Q: What chemical problem does this site on a PemK/MazF family toxin, from a type II toxin-antitoxin system of Streptosporangiaceae, pose for a 69-residue minibinder?

A: It mixes greasy side chains, charged groups and exposed loop backbone, so a binder must cover nonpolar surface without stranding polar atoms. All structures and outcomes here are computed, and none has experimental support.

Q: These are the sequences.

Target: MLPDSPTFGTIWYAKGGVYGPEPVMVISSPAMPRLAPGRVAVVQVVRLDDPWPKPHPMIAETIPGVGIAALTDFTTIPQGWFIDPQPFARLDPSRHADVARRIRNLIGP

Starting binder: MTLRETMKDPSKALMVIRAALRILRAEARGEGGEVTPEDVEDSRETLEVAAKYYSPEKLAELIRKALRS

The predicted pose of the binder on its target:
Amino acid sequence: MLPDSPTFGTIWYAKGGVYGPEPVMVISSPAMPRLAPGRVAVVQVVRLDDPWPKPHPMIAETIPGVGIAALTDFTTIPQGWFIDPQPFARLDPSRHADVARRIRNLIGP
Amino acid sequence: MTLRETMKDPSKALMVIRAALRILRAEARGEGGEVTPEDVEDSRETLEVAAKYYSPEKLAELIRKALRS
């Protein structure tokens, strides 16, 4: 049995940031790292203490207590770039459908 | 993070313009089952910001690209 894959909406610290580990939010299905081995799709999360203008819903989702998920700043990364064994935060489940829809509108066919 | 800042990156601008056009087209055709009134308003705002940021010629180019994808 493979280890549990990161699930949609989970927020992790990931290496690869210019100034050290950065928060990212998983937007891929748990099947992705099994099929595209070891990779997950993520969006950047901008921390709340960063200087930032008011986010627009077309491009961002506010994650209370964490920051702003920048829905246009997505990439795939190796799952091994997560520096902790567990996510430190999650998108509230009540937001999953809206955020998934907005991501499909931005990057889907 | 703002729509105006997003427009500075042409690949992100194309992404949001395409999303806005798809939403508004689906709403106009009655095919947007999941489209909300907020989605429609956000899409209109997106196109308004794009129209302020880009010249008419560049906006038309982006719209043509968005409709082909």

Each substitution is in the binder, and each variant is compared with the parent sequence, the best design so far. Binder E5 has no steady contact, D42 packs on target H56 and P57, and E45 hydrogen-bonds to H56. Would E5Q, D42A and E45W make predicted binding worse or better?

A: Worse. A42 and W45 both touch target P57, and the A42 backbone hydrogen-bonds to H56, but W45 only packs on that histidine. Losing glutamate's hydrogen bond may matter, as may lost packing by binder T6 and K12.

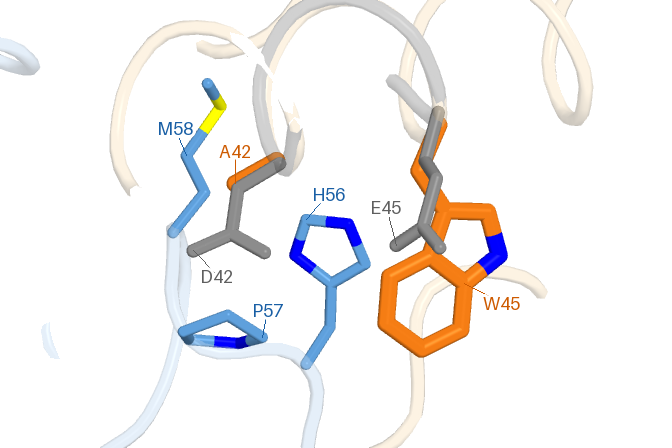
D42A and E45W near target H56, P57 and M58, with old side chains gray, new ones orange and target residues blue. Dashes in these pictures mark polar contacts in a single prediction; a bond that most other predictions lack is treated as absent in the text.

Q: Binder L3 packs on target H56 and M58, R22 hydrogen-bonds to the G108 and P109 backbone, and D42 meets H56 and P57. L3S, R22L and D42E would impair predicted recognition. True?

A: True, severely. No reliable bound arrangement emerges. Serine offers less nonpolar surface and leucine's side chain cannot donate hydrogen bonds, so either could contribute.

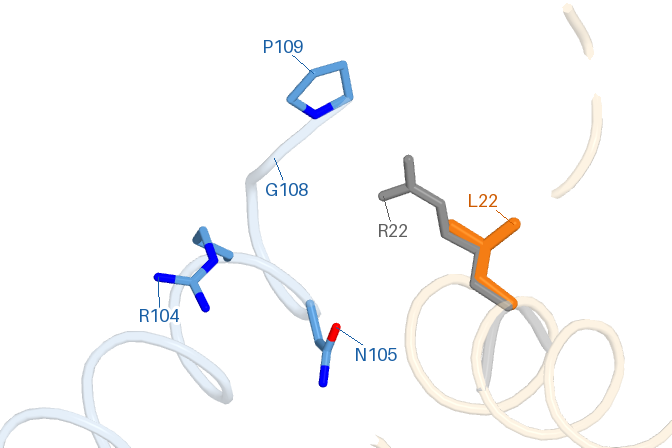
R22L, overlaid on the parent pose, near target R104, N105, G108 and P109.

Q: Binder M1 rests on target A70, while K52 has no lasting contact. With M1L and K52R, is the modelled complex more or less stable?

A: More stable, and this becomes the parent sequence. L1 reaches target I68 as well as A70, while R52 stays unengaged. Branched leucine plausibly suits this nonpolar strand surface, though the substitutions are not separated.

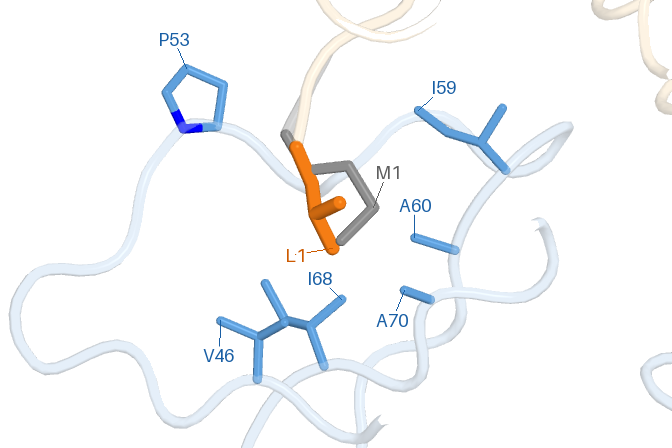
M1L near target V46, P53, I59, A60, I68 and A70.

Q: Binder E34 packs on target R101 and forms a salt bridge with R104; S69 has no steady partner. Do E34D and S69N give a stronger or weaker predicted binder?

A: Neither, so the parent sequence stays. D34 keeps the same contacts, suggesting that the shorter acid still reaches, and N69 adds none.

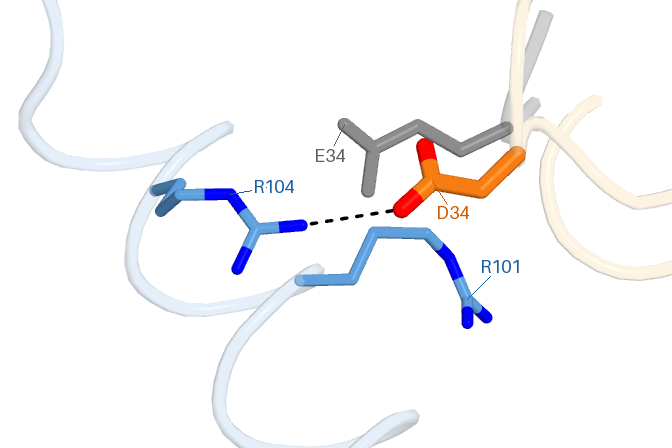
E34D beside target R101 and R104.

Q: Binder L3 touches target H56, and M15 lies against T72, F74 and L106. Is the L3N, M15T variant predicted to be a poorer binder?

A: Yes, far poorer, with no dependable docking. Both substitutions put smaller, polar groups where hydrophobic ones packed, probably leaving that surface poorly covered.

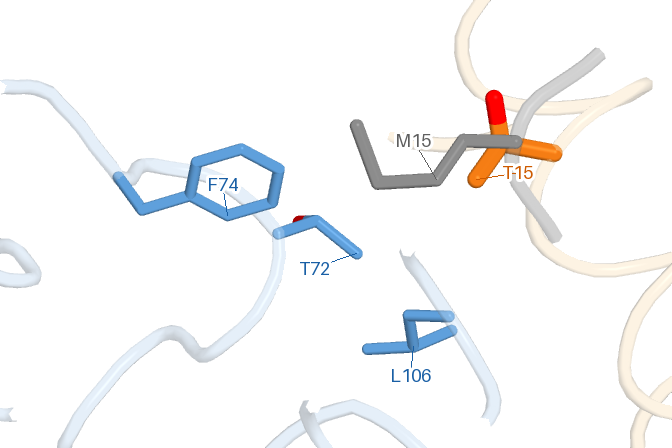
M15T near target T72, F74 and L106.

Q: Binder I23 packs on target N105, and E45 hydrogen-bonds to H56. Would I23R and E45R worsen or improve modelled binding?

A: Worsen it greatly; the binder has no convincing placement. R23 may be repelled by the target's arginine-rich helix, while R45 removes a hydrogen-bond acceptor.

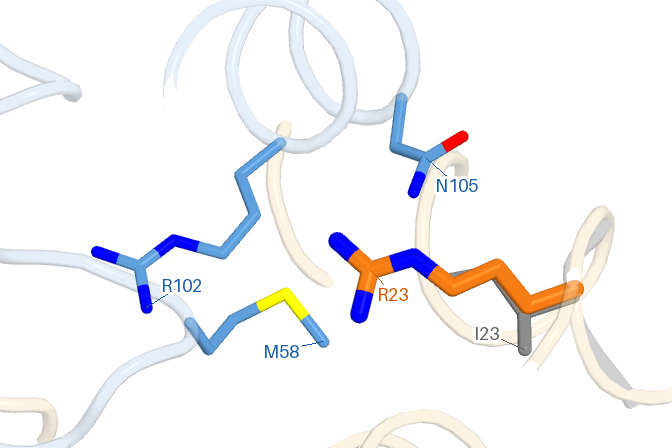
I23R, overlaid on the parent pose, near target M58, R102 and N105.

Q: Binder K12 pairs with target D73, and E34 with R104, while also touching R101. K12R and E34I would impair predicted recognition. True?

A: True. R12 keeps its salt bridge, but I34 holds target R104 only through a backbone hydrogen bond. The missing negative charge is a likely cost.

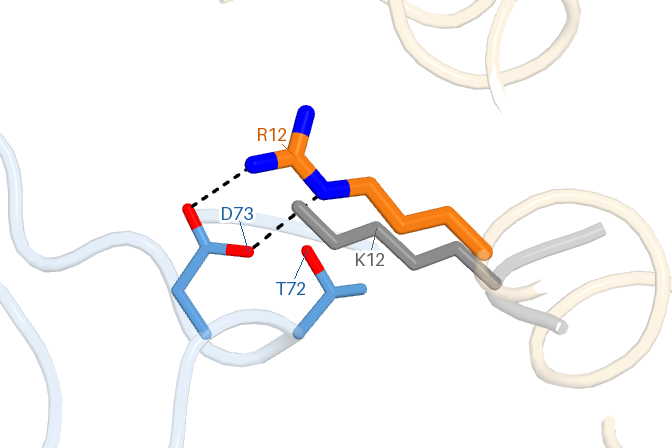
K12R beside target T72 and D73.

Q: Binder V16 sits on target M58, and D42 on H56 and P57. With V16W and D42A, is the predicted complex more or less stable?

A: Much less stable, without a trustworthy pose. An earlier variant containing D42A still docked, so suspicion falls on tryptophan crowding a space that fits valine.

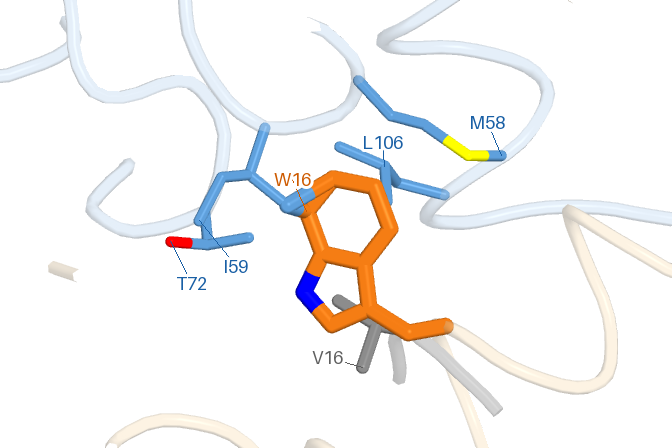
V16W near target M58, I59, T72 and L106.

Q: Binder L1 contacts target I68 and A70, A20 grazes M58, and I23 meets N105. Do L1Y, A20V and I23V make a stronger or weaker predicted binder?

A: A weaker one. Y1 leaves target I68, packs on V46, L48 and A70, and forms a backbone hydrogen bond with H56. The new valines keep their predecessors' partners, but binder V16 loses target M58. The ring may shift the fit despite adding contacts.

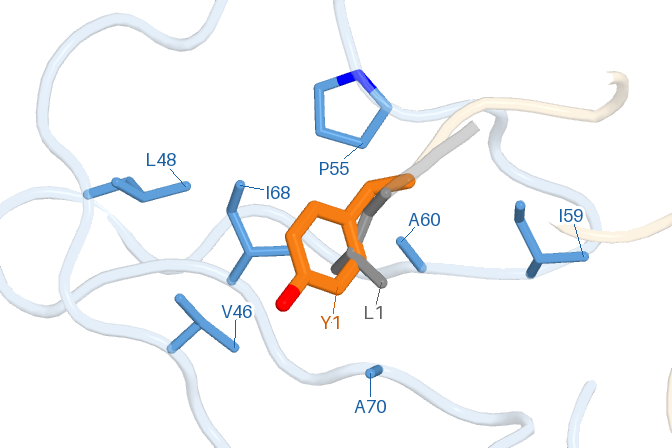
L1Y near target V46, L48, P55, I59, A60, I68 and A70.

Q: Binder L1 covers target I68 and A70, and K12 bridges to D73. Is the L1A, K12T variant expected to bind more poorly?

A: Yes. A1 only brushes target P55 and I59, T12 packs on T72 without a salt bridge, and binder V16 leaves target M58. Reduced packing and the lost charge pair could both contribute.

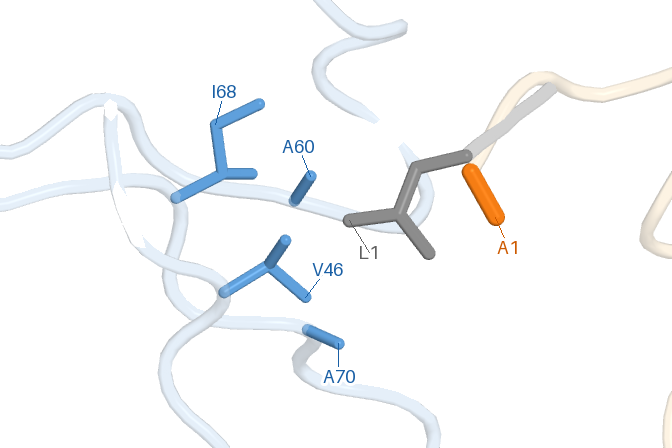
L1A near target V46, A60, I68 and A70.

Q: Binder A20 skims target M58, while E34 engages R101 and R104. Would A20S and E34D make predicted binding worse or better?

A: Better, and both enter the parent sequence. The contacts are essentially unchanged and do not explain the gain. E34D was neutral alongside S69N, which hints at S20 or the combination.

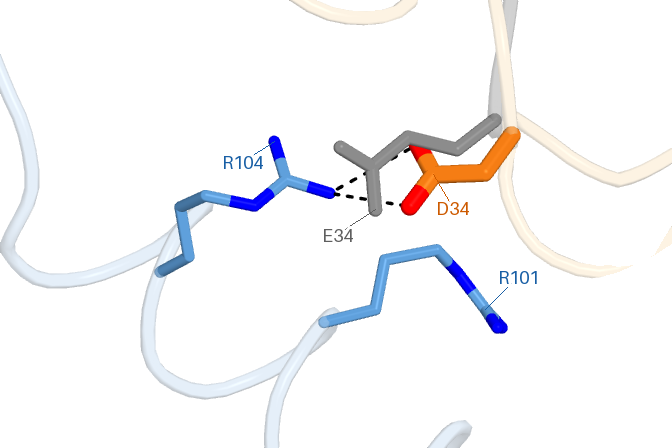
E34D with target R101 and R104.

Q: Binder R18 hydrogen-bonds to the target's L106 backbone, and D42 packs on H56 and P57. R18S and D42I would impair modelled recognition. True?

A: True. S18 loses steady contact, while I42 extends its packing to target M58. Binder E38 gains a salt bridge with target R102 but also approaches the like-charged D98. That repulsion or the lost hydrogen bond may outweigh the gains.

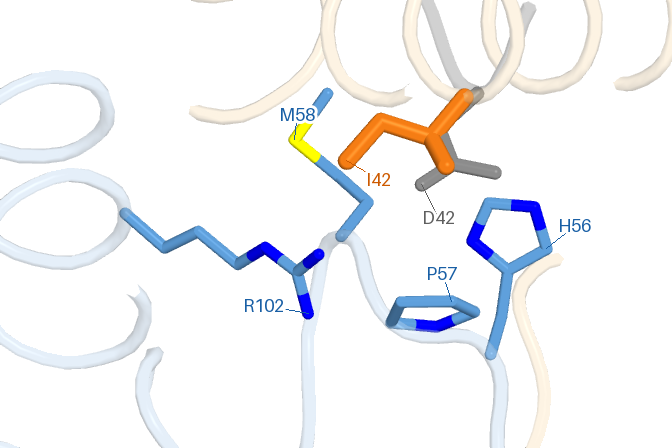
D42I near target H56, P57, M58 and R102.

Q: Binder L1 lies on target I68 and A70, and I23 on N105. With L1P and I23V, is the computed complex more or less stable?

A: About equally stable, so neither is kept. P1 makes only glancing contact with target P55 and I59, and V23 retains N105. New contacts may compensate: binder R22 hydrogen-bonds to the target's R104 backbone, and binder T46 packs on target M58. Leucine's packing is apparently dispensable here.

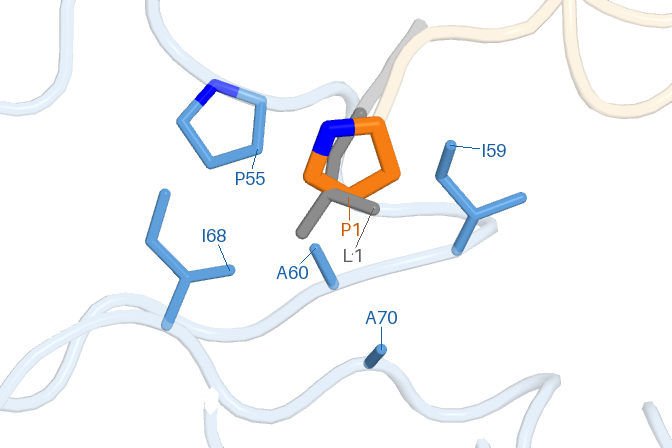
L1P near target P55, I59, A60, I68 and A70.

Q: Binder V35 and R68 have no steady contacts, and D42 rests on target H56 and P57. Do V35F, D42N and R68A give a stronger or weaker predicted binder?

A: A stronger one, which becomes the parent sequence. F35 lightly touches target R101 and N105, N42 keeps aspartate's packing, and A68 stays unengaged. The binder's D34 backbone gains a hydrogen bond to target N105. A better-seated loop could explain this, but no single substitution can take the credit.

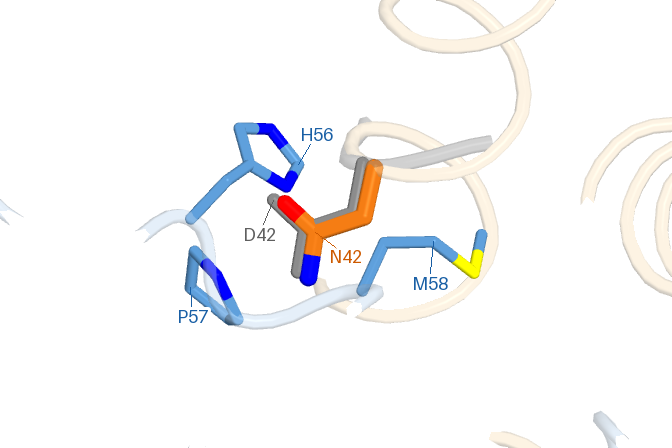
D42N beside target H56, P57 and M58.

Q: Binder L3 packs on target H56 and M58; K12 touches T72 and pairs with D73. Is the L3Y, K12R variant a poorer binder in the predictions?

A: Yes, by a wide margin. Y3 trades target M58 for P57, and R12 keeps only the salt bridge. Binder N42 and E45 both lose target H56, although binder L1 and T46 gain hydrogen bonds to it. Tyrosine's bulk probably rearranges the fit around that histidine.

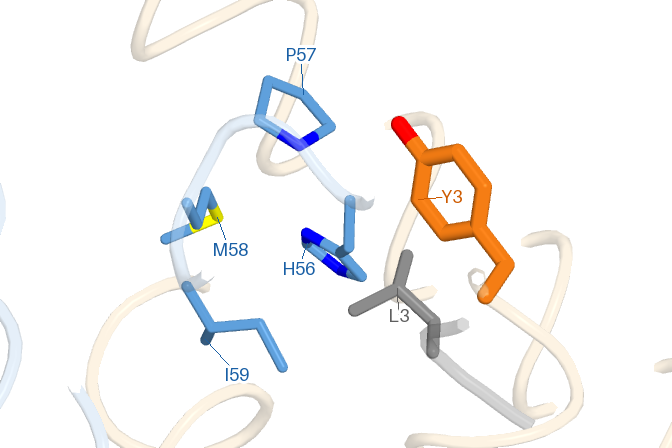
L3Y near target H56, P57, M58 and I59.

Q: Binder T2 contacts target P53, A19 packs on L106, and T46 grazes H56 and M58. Would T2S, A19N and T46V worsen or improve predicted binding?

A: Worsen it sharply. S2 just brushes target I59, N19 meets N105 instead of L106, and V46 packs on M58. Binder L3 and I23 lose target M58 and N105, respectively. A larger, polar residue at 19 may pry the binder's helix away.

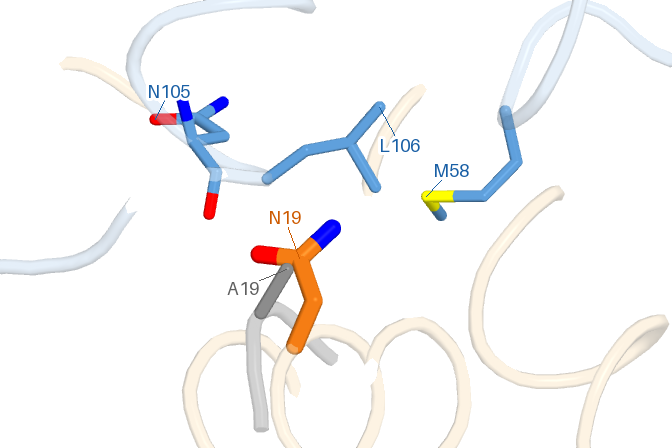
A19N near target M58, N105 and L106.

Q: Binder M15 covers target T72 and L106, and R22 hydrogen-bonds to the G108 backbone. M15N and R22E would impair predicted recognition. True?

A: True, drastically; no credible complex emerges. Asparagine gives up hydrophobic reach, and glutamate cannot donate to a backbone carbonyl. Either could be responsible.

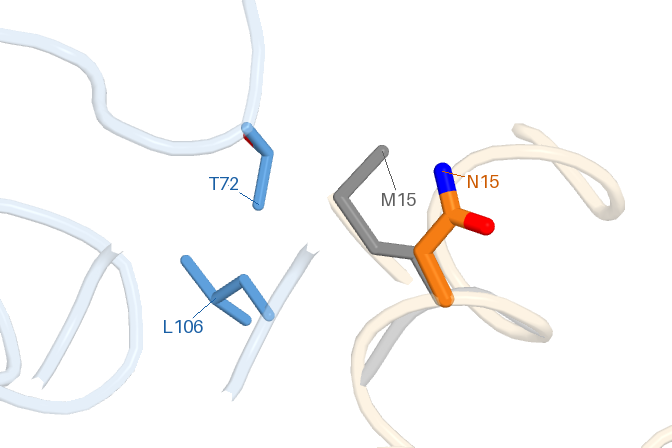
M15N, overlaid on the parent pose, near target T72 and L106.

Q: Binder T6 packs on target I59, P10 has no steady partner, and T46 skims H56 and M58. With T6V, P10E and T46V, is the modelled complex more or less stable?

A: About equally stable, and the parent sequence stands. V6, similar to threonine in shape, keeps target I59, and E10 makes no lasting contact. V46 packs on target M58, perhaps offsetting its loss by binder L3 and V16. T46V alone therefore seems unlikely to explain the earlier drop with T2S and A19N.

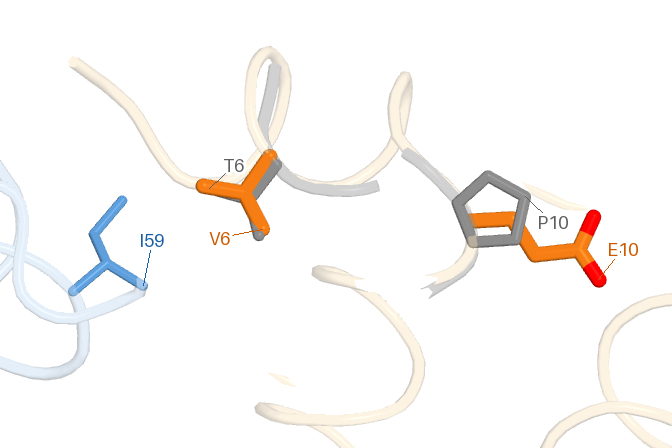
T6V and P10E, with target I59.

Q: Binder K12 engages target T72 and D73, and R22 the G108 backbone. Do K12M and R22W make a stronger or weaker predicted binder?

A: A far weaker one, with no reliable placement. Methionine cannot form the salt bridge, and rigid tryptophan is a poor stand-in for flexible, charged arginine. The variant containing K12T still docked, which points tentatively to R22W.

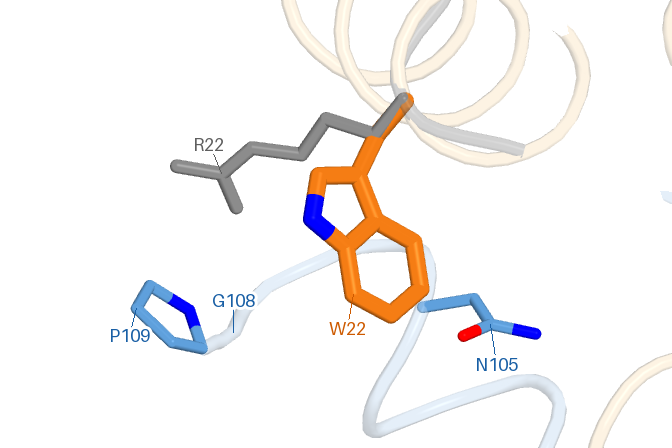
R22W, overlaid on the parent pose, near target N105, G108 and P109.

Q: Which design is best overall?

A: The one carrying M1L, A20S, E34D, V35F, D42N, K52R and R68A. It is predicted to bind far better than the start, with a confidently modelled interface.

Final binder: LTLRETMKDPSKALMVIRASLRILRAEARGEGGDFTPEDVENSRETLEVAARYYSPEKLAELIRKALAS

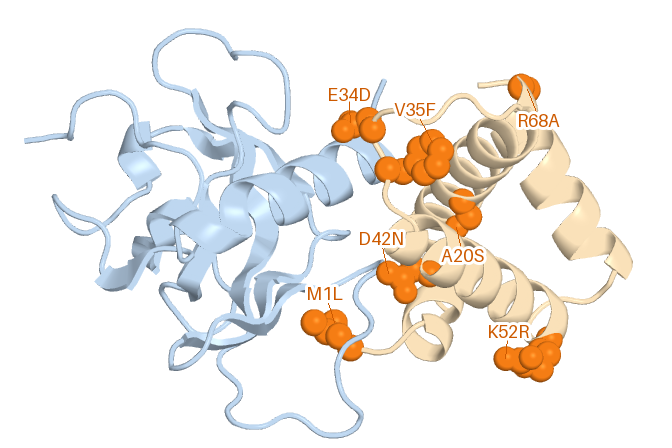
The final complex, with the target pale blue, the binder pale orange and side chains that differ from the start as orange spheres.

Q: What does this target want from a binder?

A: The predictions favor a fitted nonpolar center: binder L3 and V16 on target M58, M15 on T72 and L106, small A19 against L106, and I23 or valine on N105. Binder L1 suits the target's A60, I68 and A70, though proline is tolerated in one combination.

Around that center, they favor matched polar groups: binder K12 at target D73, R22 at the G108 backbone, acids at 34 and 39 facing R104 and R101, and N42 and E45 beside H56.

Since substitutions come in groups, individual preferences remain inferences. The predictions argue against polar replacements at binder positions 3, 15 and 19, large rings at 3 and 16, giving up R22, and removing the acids at 34 or 45.